A binder for this site on a PfkB family carbohydrate kinase from Streptomycetaceae faced a problem of mixed chemistry. Hydrophobic side chains lie beside acidic residues and glycine-containing loops, and covering such a surface means displacing water without leaving polar groups unpaired. Every structure and binding outcome described here was computed, and none was measured.

Target sequence: MNTTAHEGGYDILVAGGAGVDTIVRVPELQVPPGDSLSVPPVRDYVAHTGNGVARGAHALGLATKFIDFLGDDVQGQQILAAYAADGLDFSHVVSPHGTPRGVNLVEAPGPPEAV

Starting binder, a 64-residue minibinder: MIIEVEELLERLEKGEYNEKLKKKFNGKEVDFLVIPKDLVEEEGDKFYIDIDELAKNDNIVIAR

In silico complex, binder last:
Amino acid sequence: MNTTAHEGGYDILVAGGAGVDTIVRVPELQVPPGDSLSVPPVRDYVAHTGNGVARGAHALGLATKFIDFLGDDVQGQQILAAYAADGLDFSHVVSPHGTPRGVNLVEAPGPPEAV
Amino acid sequence: MIIEVEELLERLEKGEYNEKLKKKFNGKEVDFLVIPKDLVEEEGDKFYIDIDELAKNDNIVIAR
């Protein structure tokens, strides 16, 4: 029981929706021409909707199996490490297209339109 | 009609739907599936689902 409960030991299968979001916090959404914008430290997060559902269900105590495609890349390893730390039952196939990624520019809370 | 879940996900991401899946998903891009255990058959390291059961099951969650 304790060592081989994967089959028959889950209530739902979540398939797809793992990825890594890069969130860049900017004071404004416009960069001056020919220049660069200094920002607070940029962070990558294990994210995407299936990730949220699978990790949420698991955290609430629902027996969850999660499967997806991941790249053989840094982002795939970040995901694997996060899911291992959560104890989430996750399996994957290597995708030649890489791990899904989002890049989000987020204005700091407040009024960035005053440029 | 039995299909491997990973192949199903790949087809749905490409918008390659058969007639029953078109009705179920209305041609939407699908990022992920939530499938009740009762609809899944596991063989080795692979998971399979009957498309006919998928198409008529209201408890399956999709994104997009």
């Amino acid at each position: 029981m304790n060592t081989t409960a994967h089959e028959g030991g889950y209530d739902i299968l979540v398939a797809g929706g793992a990825g890594v979001d890069t969130i860049v916090r900017v004071p404004e959404l416009q960069v001056p021409p020919g220049d660069s914008l200094s920002v607070p430290p940029v962070r990558d997060y294990v994210a995407h909707t299936g990730n949220g559902v699978a990790r949420g269900a698991h955290a609430l105590g629902l027996a969850t199996k999660f499967i997806d495609f991941l790249g053989d890349d840094v982002q795939g390893q970040q995901i694997l490490a996060a899911y291992a730390a959560d104890g989430l039952d996750f399996s994957h196939v290597v995708s030649p297209h890489g791990t899904p990624r989002g890049v989000n520019l987020v204005e700091a809370p407040g009024p960035p339109e005053a440029v | 009609m039995i299909i491997e879940v990973e192949e199903l996900l790949e087809r749905l991401e490409k918008g390659e739907y058969n007639e029953k899946l078109k009705k179920k998903f209305n041609g939407k891009e699908v990022d992920f599936l939530v499938i009740p255990k009762d609809l899944v058959e596991e063989e080795g390291d692979k998971f399979y689902i009957d498309i006919d059961e998928l198409a008529k099951n209201d408890n399956i969650v999709i994104a997009r």

The starting design, which could not be placed reliably on the target, was the first incumbent. Substitutions always refer to the binder.

## Mutant 1: two strands

V34I/I35V/F47K was a poorer predicted binder than the incumbent. It swapped two branched side chains in the binder's second strand and replaced an aromatic ring in the fourth with a charge. Neither design docked convincingly, so no contacts could explain the difference.

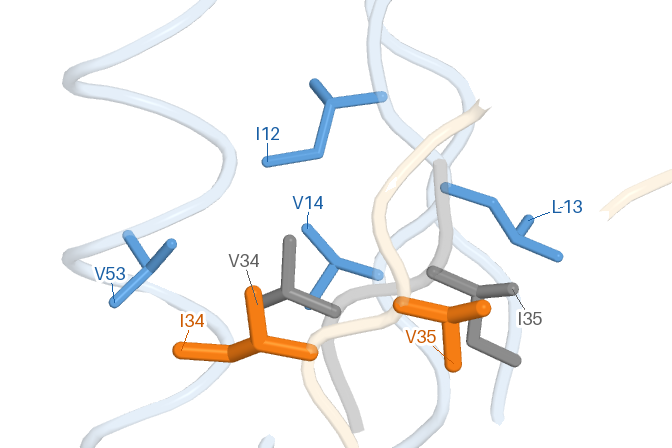
V34I and I35V beside target Ile12, Leu13, Val14 and Val53, with old side chains gray, new ones orange and target residues blue. Each close-up shows one of several predicted models, with close polar atoms joined by dashes; a bond that most other predictions lack is treated as absent in the text.

## Mutant 2: helix and strand

V5A/V34I/I35V was also expected to hurt. The same strand swap came with a smaller side chain in the first helix, and the binding mode remained undefined.

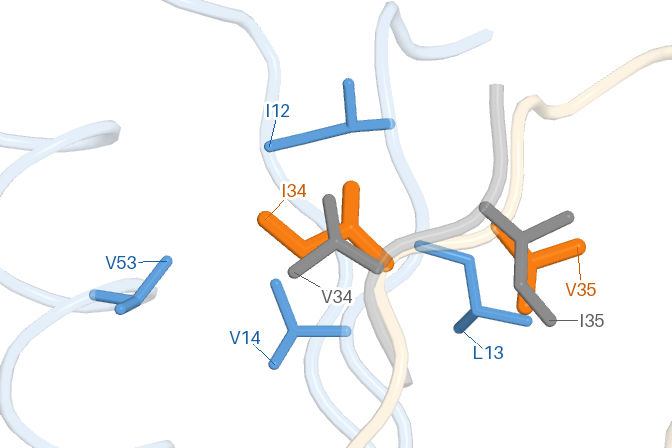
V34I and I35V with target Ile12, Leu13, Val14 and Val53.

## Mutant 3: helix and loop

V5L/K37Q was predicted to be damaging. It enlarged the helix residue and removed a positive charge from a loop, but neither effect could be assessed without a dependable complex.

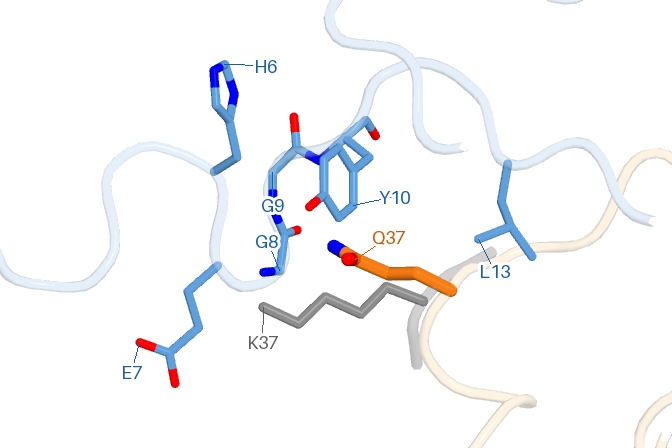
K37Q, with the old binder laid onto the new pose, near target Glu7, Gly8, Tyr10 and Leu13.

## Mutant 4: two tyrosines and a leucine

L9Y/F32Y/K37L was expected to reduce affinity. Adding phenolic groups to the first helix and second strand, while making the loop more hydrophobic, left the placement uncertain.

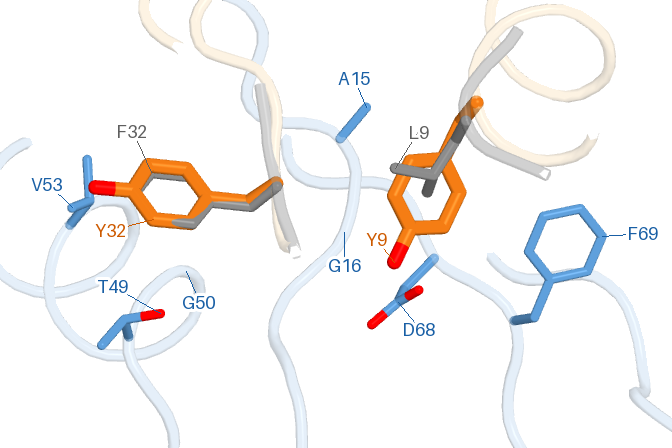
F32Y and L9Y among target Ala15, Gly16, Thr49, Val53 and Phe69.

## Mutant 5: position 47

F47A alone made a poorer predicted binder. Losing the ring might have cost packing within the binder or against the target, but the models could not say which.

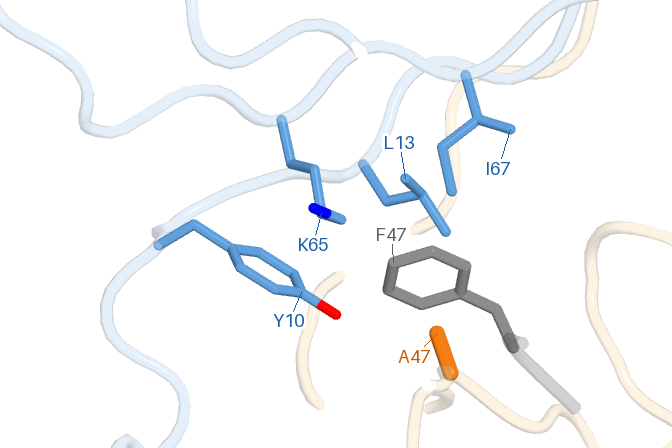
F47A with target Tyr10, Leu13, Lys65 and Ile67.

## Mutant 6: position 35

I35Y was expected to hurt. A bulky aromatic replaced a branched strand residue, again with no trustworthy interface to interpret.

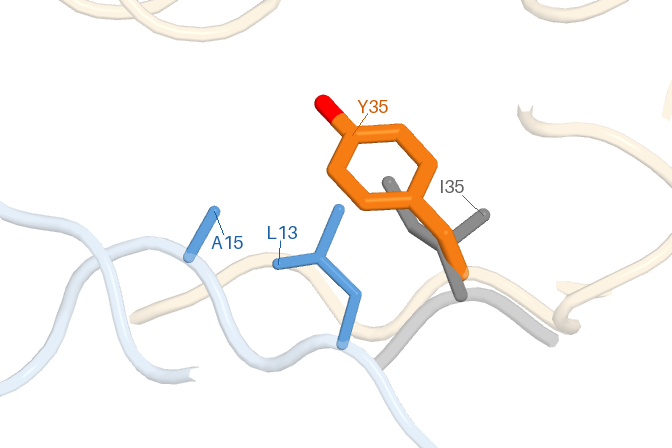
I35Y beside target Leu13 and Ala15.

## Mutant 7: position 32

F32L was predicted to be damaging. This strand position stayed hydrophobic but lost its ring, and docking remained unresolved. The starting design was still the incumbent.

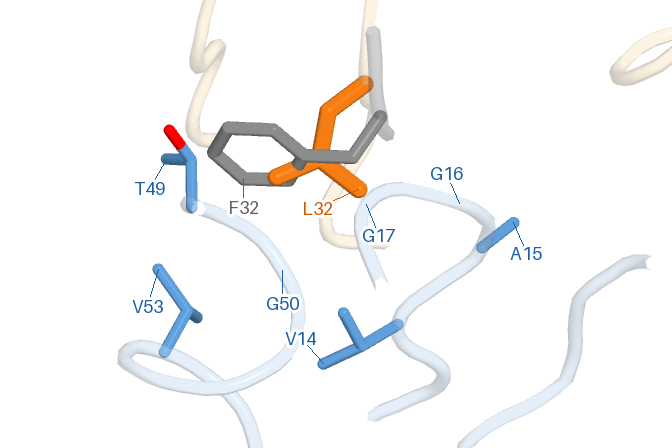
F32L near target Val14, Gly16, Thr49, Gly50 and Val53.

## Mutant 8: three strands

L33I/E42Q/A63G was a far better predicted binder and became the incumbent. A defined complex appeared, with the binder's second strand running along a target strand. Binder Ile33 made a main-chain hydrogen bond with target Ala15, Gln42 in the third strand grazed target Tyr10, and Gly63 in the fifth made no persistent contact.

Isoleucine's beta branching favors an extended backbone and may have helped the strands pair, while E42Q removed a negative charge. No substitution was tested alone, so the credit belonged to the set.

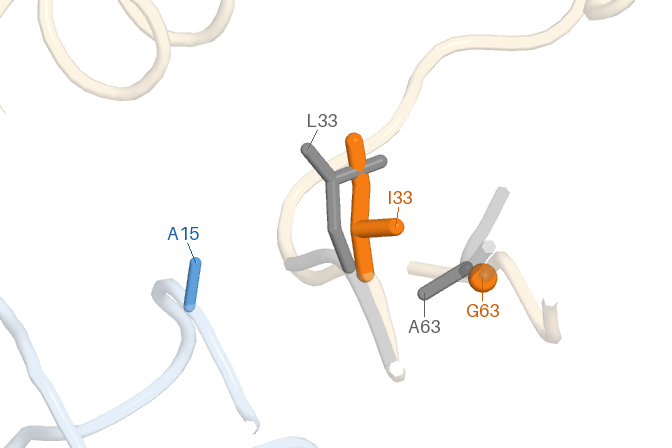
L33I and A63G, shown with target Ala15.

## Mutant 9: two aromatics and a histidine

E10F/I35Y/K37H was expected to reduce affinity sharply and was discarded. In the incumbent, binder Glu10 rested against target Phe69, and binder Ile35 both packed against target Leu13 and hydrogen-bonded to its main chain. Binder Lys37 lay along target Tyr10 and Asp11, pairing backbones with the latter.

The mutant lost this defined arrangement altogether. Tyrosine may have crowded the paired strands, and histidine lacks lysine's reach and dependable charge, but the three changes could not be separated.

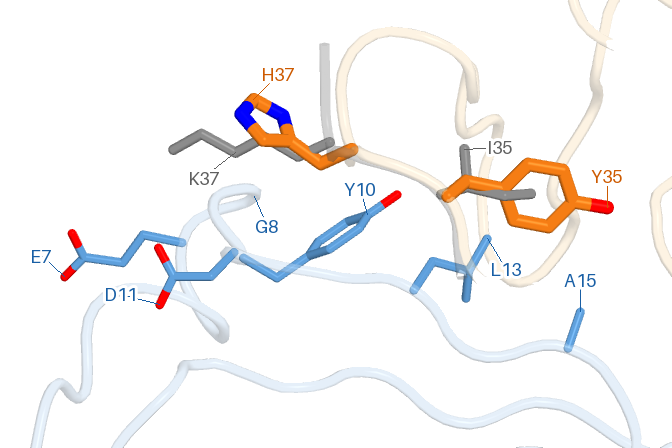
K37H and I35Y with target Gly8, Tyr10, Asp11, Leu13 and Ala15.

## Mutant 10: position 49

I49V was predicted to be advantageous and was carried forward. Neither side chain at this fourth-strand position touched the target consistently, so contacts did not explain the gain. Removing one carbon may have eased the binder's internal packing.

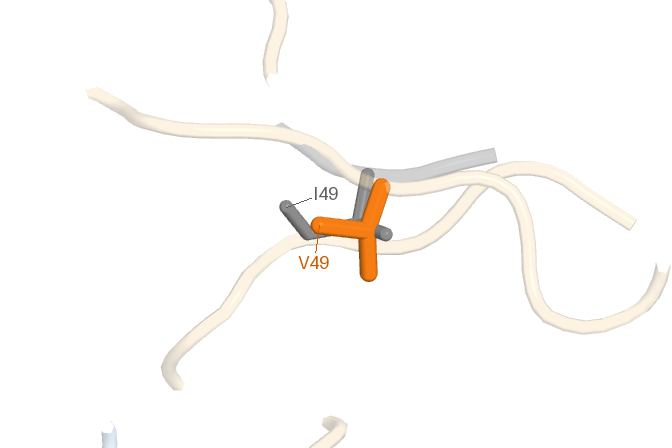
I49V, with no target residue close enough to be drawn.

## Mutant 11: position 9

L9Y, this time alone, gave a much poorer predicted binder. From the binder's first helix, Leu9 had contacted target Ala15, Ile67, Asp68 and Phe69. Tyrosine kept Ala15 and Phe69 and reached Gly16, but gave up Ile67 and Asp68. Binder Phe32 also lost touch with target Gly16. The long, flat ring apparently fitted badly in a space suited to a compact aliphatic group.

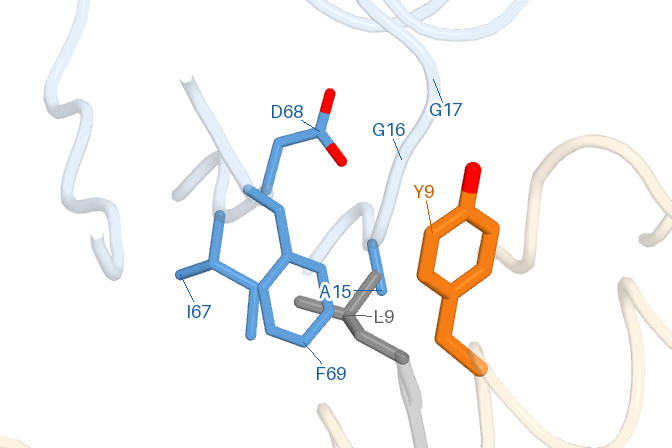
L9Y among target Ala15, Gly16, Ile67, Asp68 and Phe69.

## Mutant 12: positions 13 and 40

E13Q/V40I was predicted to be tolerated, with no clear gain, and the incumbent stayed. On the binder's helix, Gln13 brushed target Phe69 as Glu13 had. In the loop, binder Ile40 kept valine's contact with target Leu13 but not with Tyr10.

Binder Leu9 gained target Gly16 while losing Ile67 and Asp68, and binder Val5 also lost Ile67. Since this cost nothing evident, the lost Ile67 and Asp68 contacts alone probably did not explain L9Y.

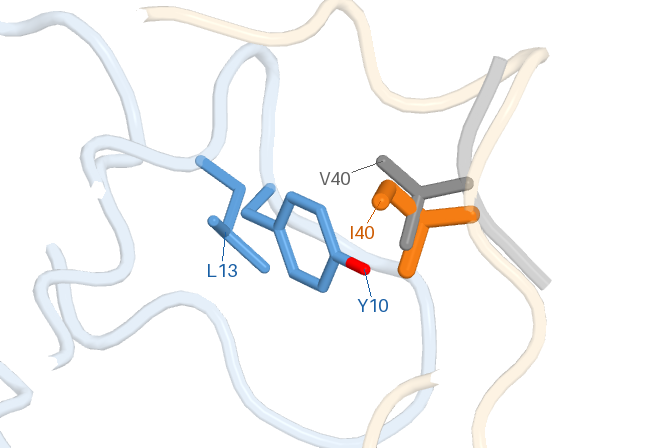
V40I beside target Tyr10 and Leu13.

## Mutant 13: position 31

D31Q was expected to hurt badly and was dropped. Both aspartate and glutamine at this end of the binder's second strand made a main-chain hydrogen bond with target Gly17. The mutant even added packing of binder Ile33 against target Ala15 and binder Ile35 against target Leu13. Contacts therefore did not explain the loss. The short carboxylate might have stabilized the local backbone or supplied a useful charge.

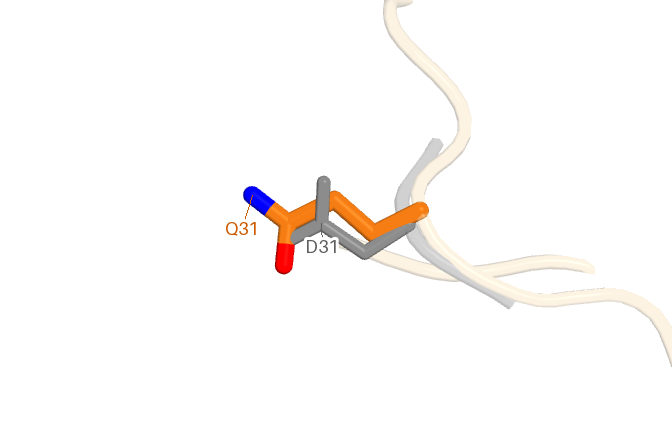
D31Q, with no target residue near enough to be shown.

## Mutant 14: positions 34 and 42

V34L/Q42H was a poorer predicted binder and was not kept. Binder Leu34 touched target Ile12 and Val14, as valine had. In the incumbent, binder Gln42 hydrogen-bonded to the backbone of target Gly8, whereas histidine only skimmed target Tyr10. Target Leu13 gained a contact with binder Ile35 but lost one with binder Phe47. The missing hydrogen bond or leucine's weaker strand preference could have been responsible.

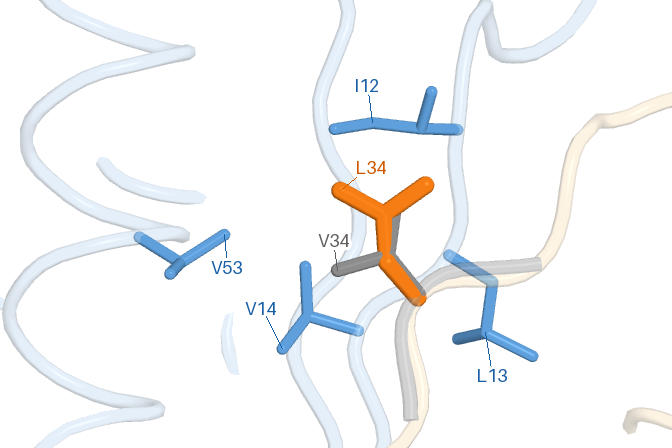
V34L with target Ile12, Leu13, Val14 and Val53.

## Mutant 15: positions 12 and 60

L12M/I60V was expected to enhance affinity and became the incumbent. Binder Met12, in the first helix, met target Ala15 as lightly as leucine had, and loop position 60 had no lasting target contact before or after. Elsewhere, binder Ile33 and Ile35 gained packing against target Ala15 and Leu13, respectively, while binder Phe32 lost target Gly16. Internal repacking may have seated the strand better, although D31Q had shown the same added contacts with the opposite outcome.

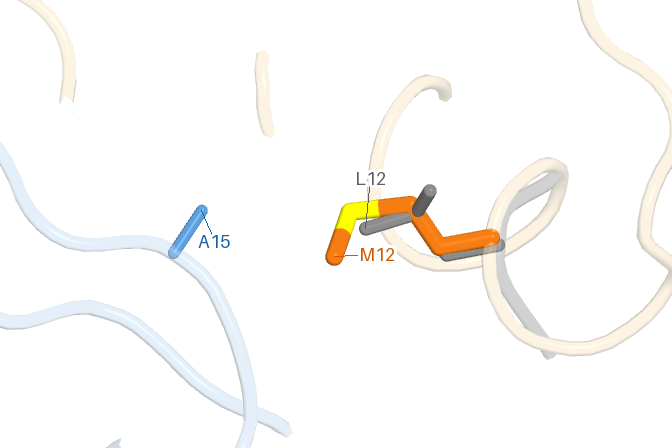
L12M beside target Ala15.

## Mutant 16: position 13

E13R was predicted to be neutral and was not adopted. Binder Glu13 lay against target Phe69, while the longer arginine reached target His97 instead. Together with the earlier glutamine variant, this suggested a peripheral position with little charge preference.

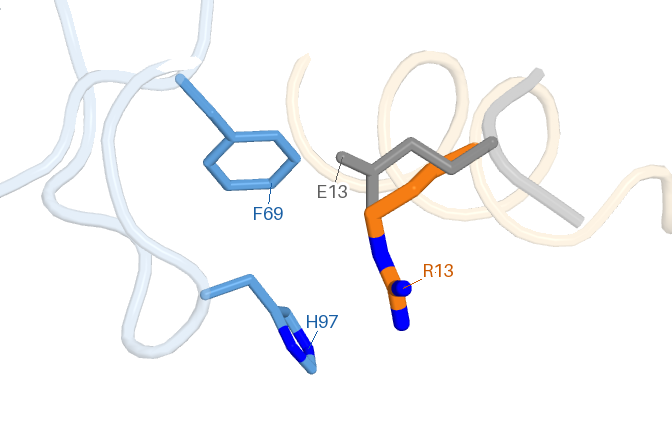
E13R with target Phe69 and His97.

## What the predictions favored

The best design was mutant 15, carrying L12M/L33I/E42Q/I49V/I60V/A63G. It was a far better predicted binder than the start, with a confidently modelled interface.

Final binder: MIIEVEELLERMEKGEYNEKLKKKFNGKEVDFIVIPKDLVEQEGDKFYVDIDELAKNDNVVIGR

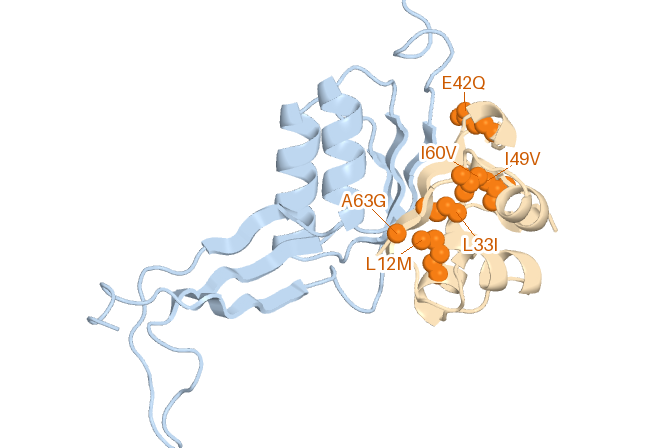
The final complex, with the target pale blue, the binder pale orange and side chains that differ from the start as orange spheres.

Above all, the predictions favored a binder strand paired with the target's backbone. Binder Asp31, Ile33, Ile35 and Lys37 made main-chain hydrogen bonds with target Gly17, Ala15, Leu13 and Asp11, respectively. The best design had beta-branched hydrophobic residues at positions 33 to 35, with Val34 covering target Ile12 and Val14. Aspartate was strongly preferred to glutamine at 31. At the other end, the long, basic Lys37 lay along target Tyr10 and Asp11 and hydrogen-bonded to the Gly8 backbone.

Hydrophobic packing flanked this pairing. Binder Phe32 covered target Thr49, Gly50 and Val53, with Arg64 adding a backbone hydrogen bond to Thr49. Binder Phe47 met target Tyr10, Leu13, Lys65 and Ile67, and Val40 also touched Leu13. The binder's helix placed the compact aliphatic Val5 and Leu9 against target Ile67, while Leu9, Glu6 and Glu10 surrounded target Phe69.

The clearest substitutions to avoid were tyrosine at 9, glutamine at 31 and the combination E10F/I35Y/K37H. Shrinking Phe32 or Phe47 was also disfavored, though only in a design with no settled binding mode. Position 13 accepted either charge, and small aliphatic changes with little or no target contact were expected to help, so the binder's own packing deserved attention alongside its interface.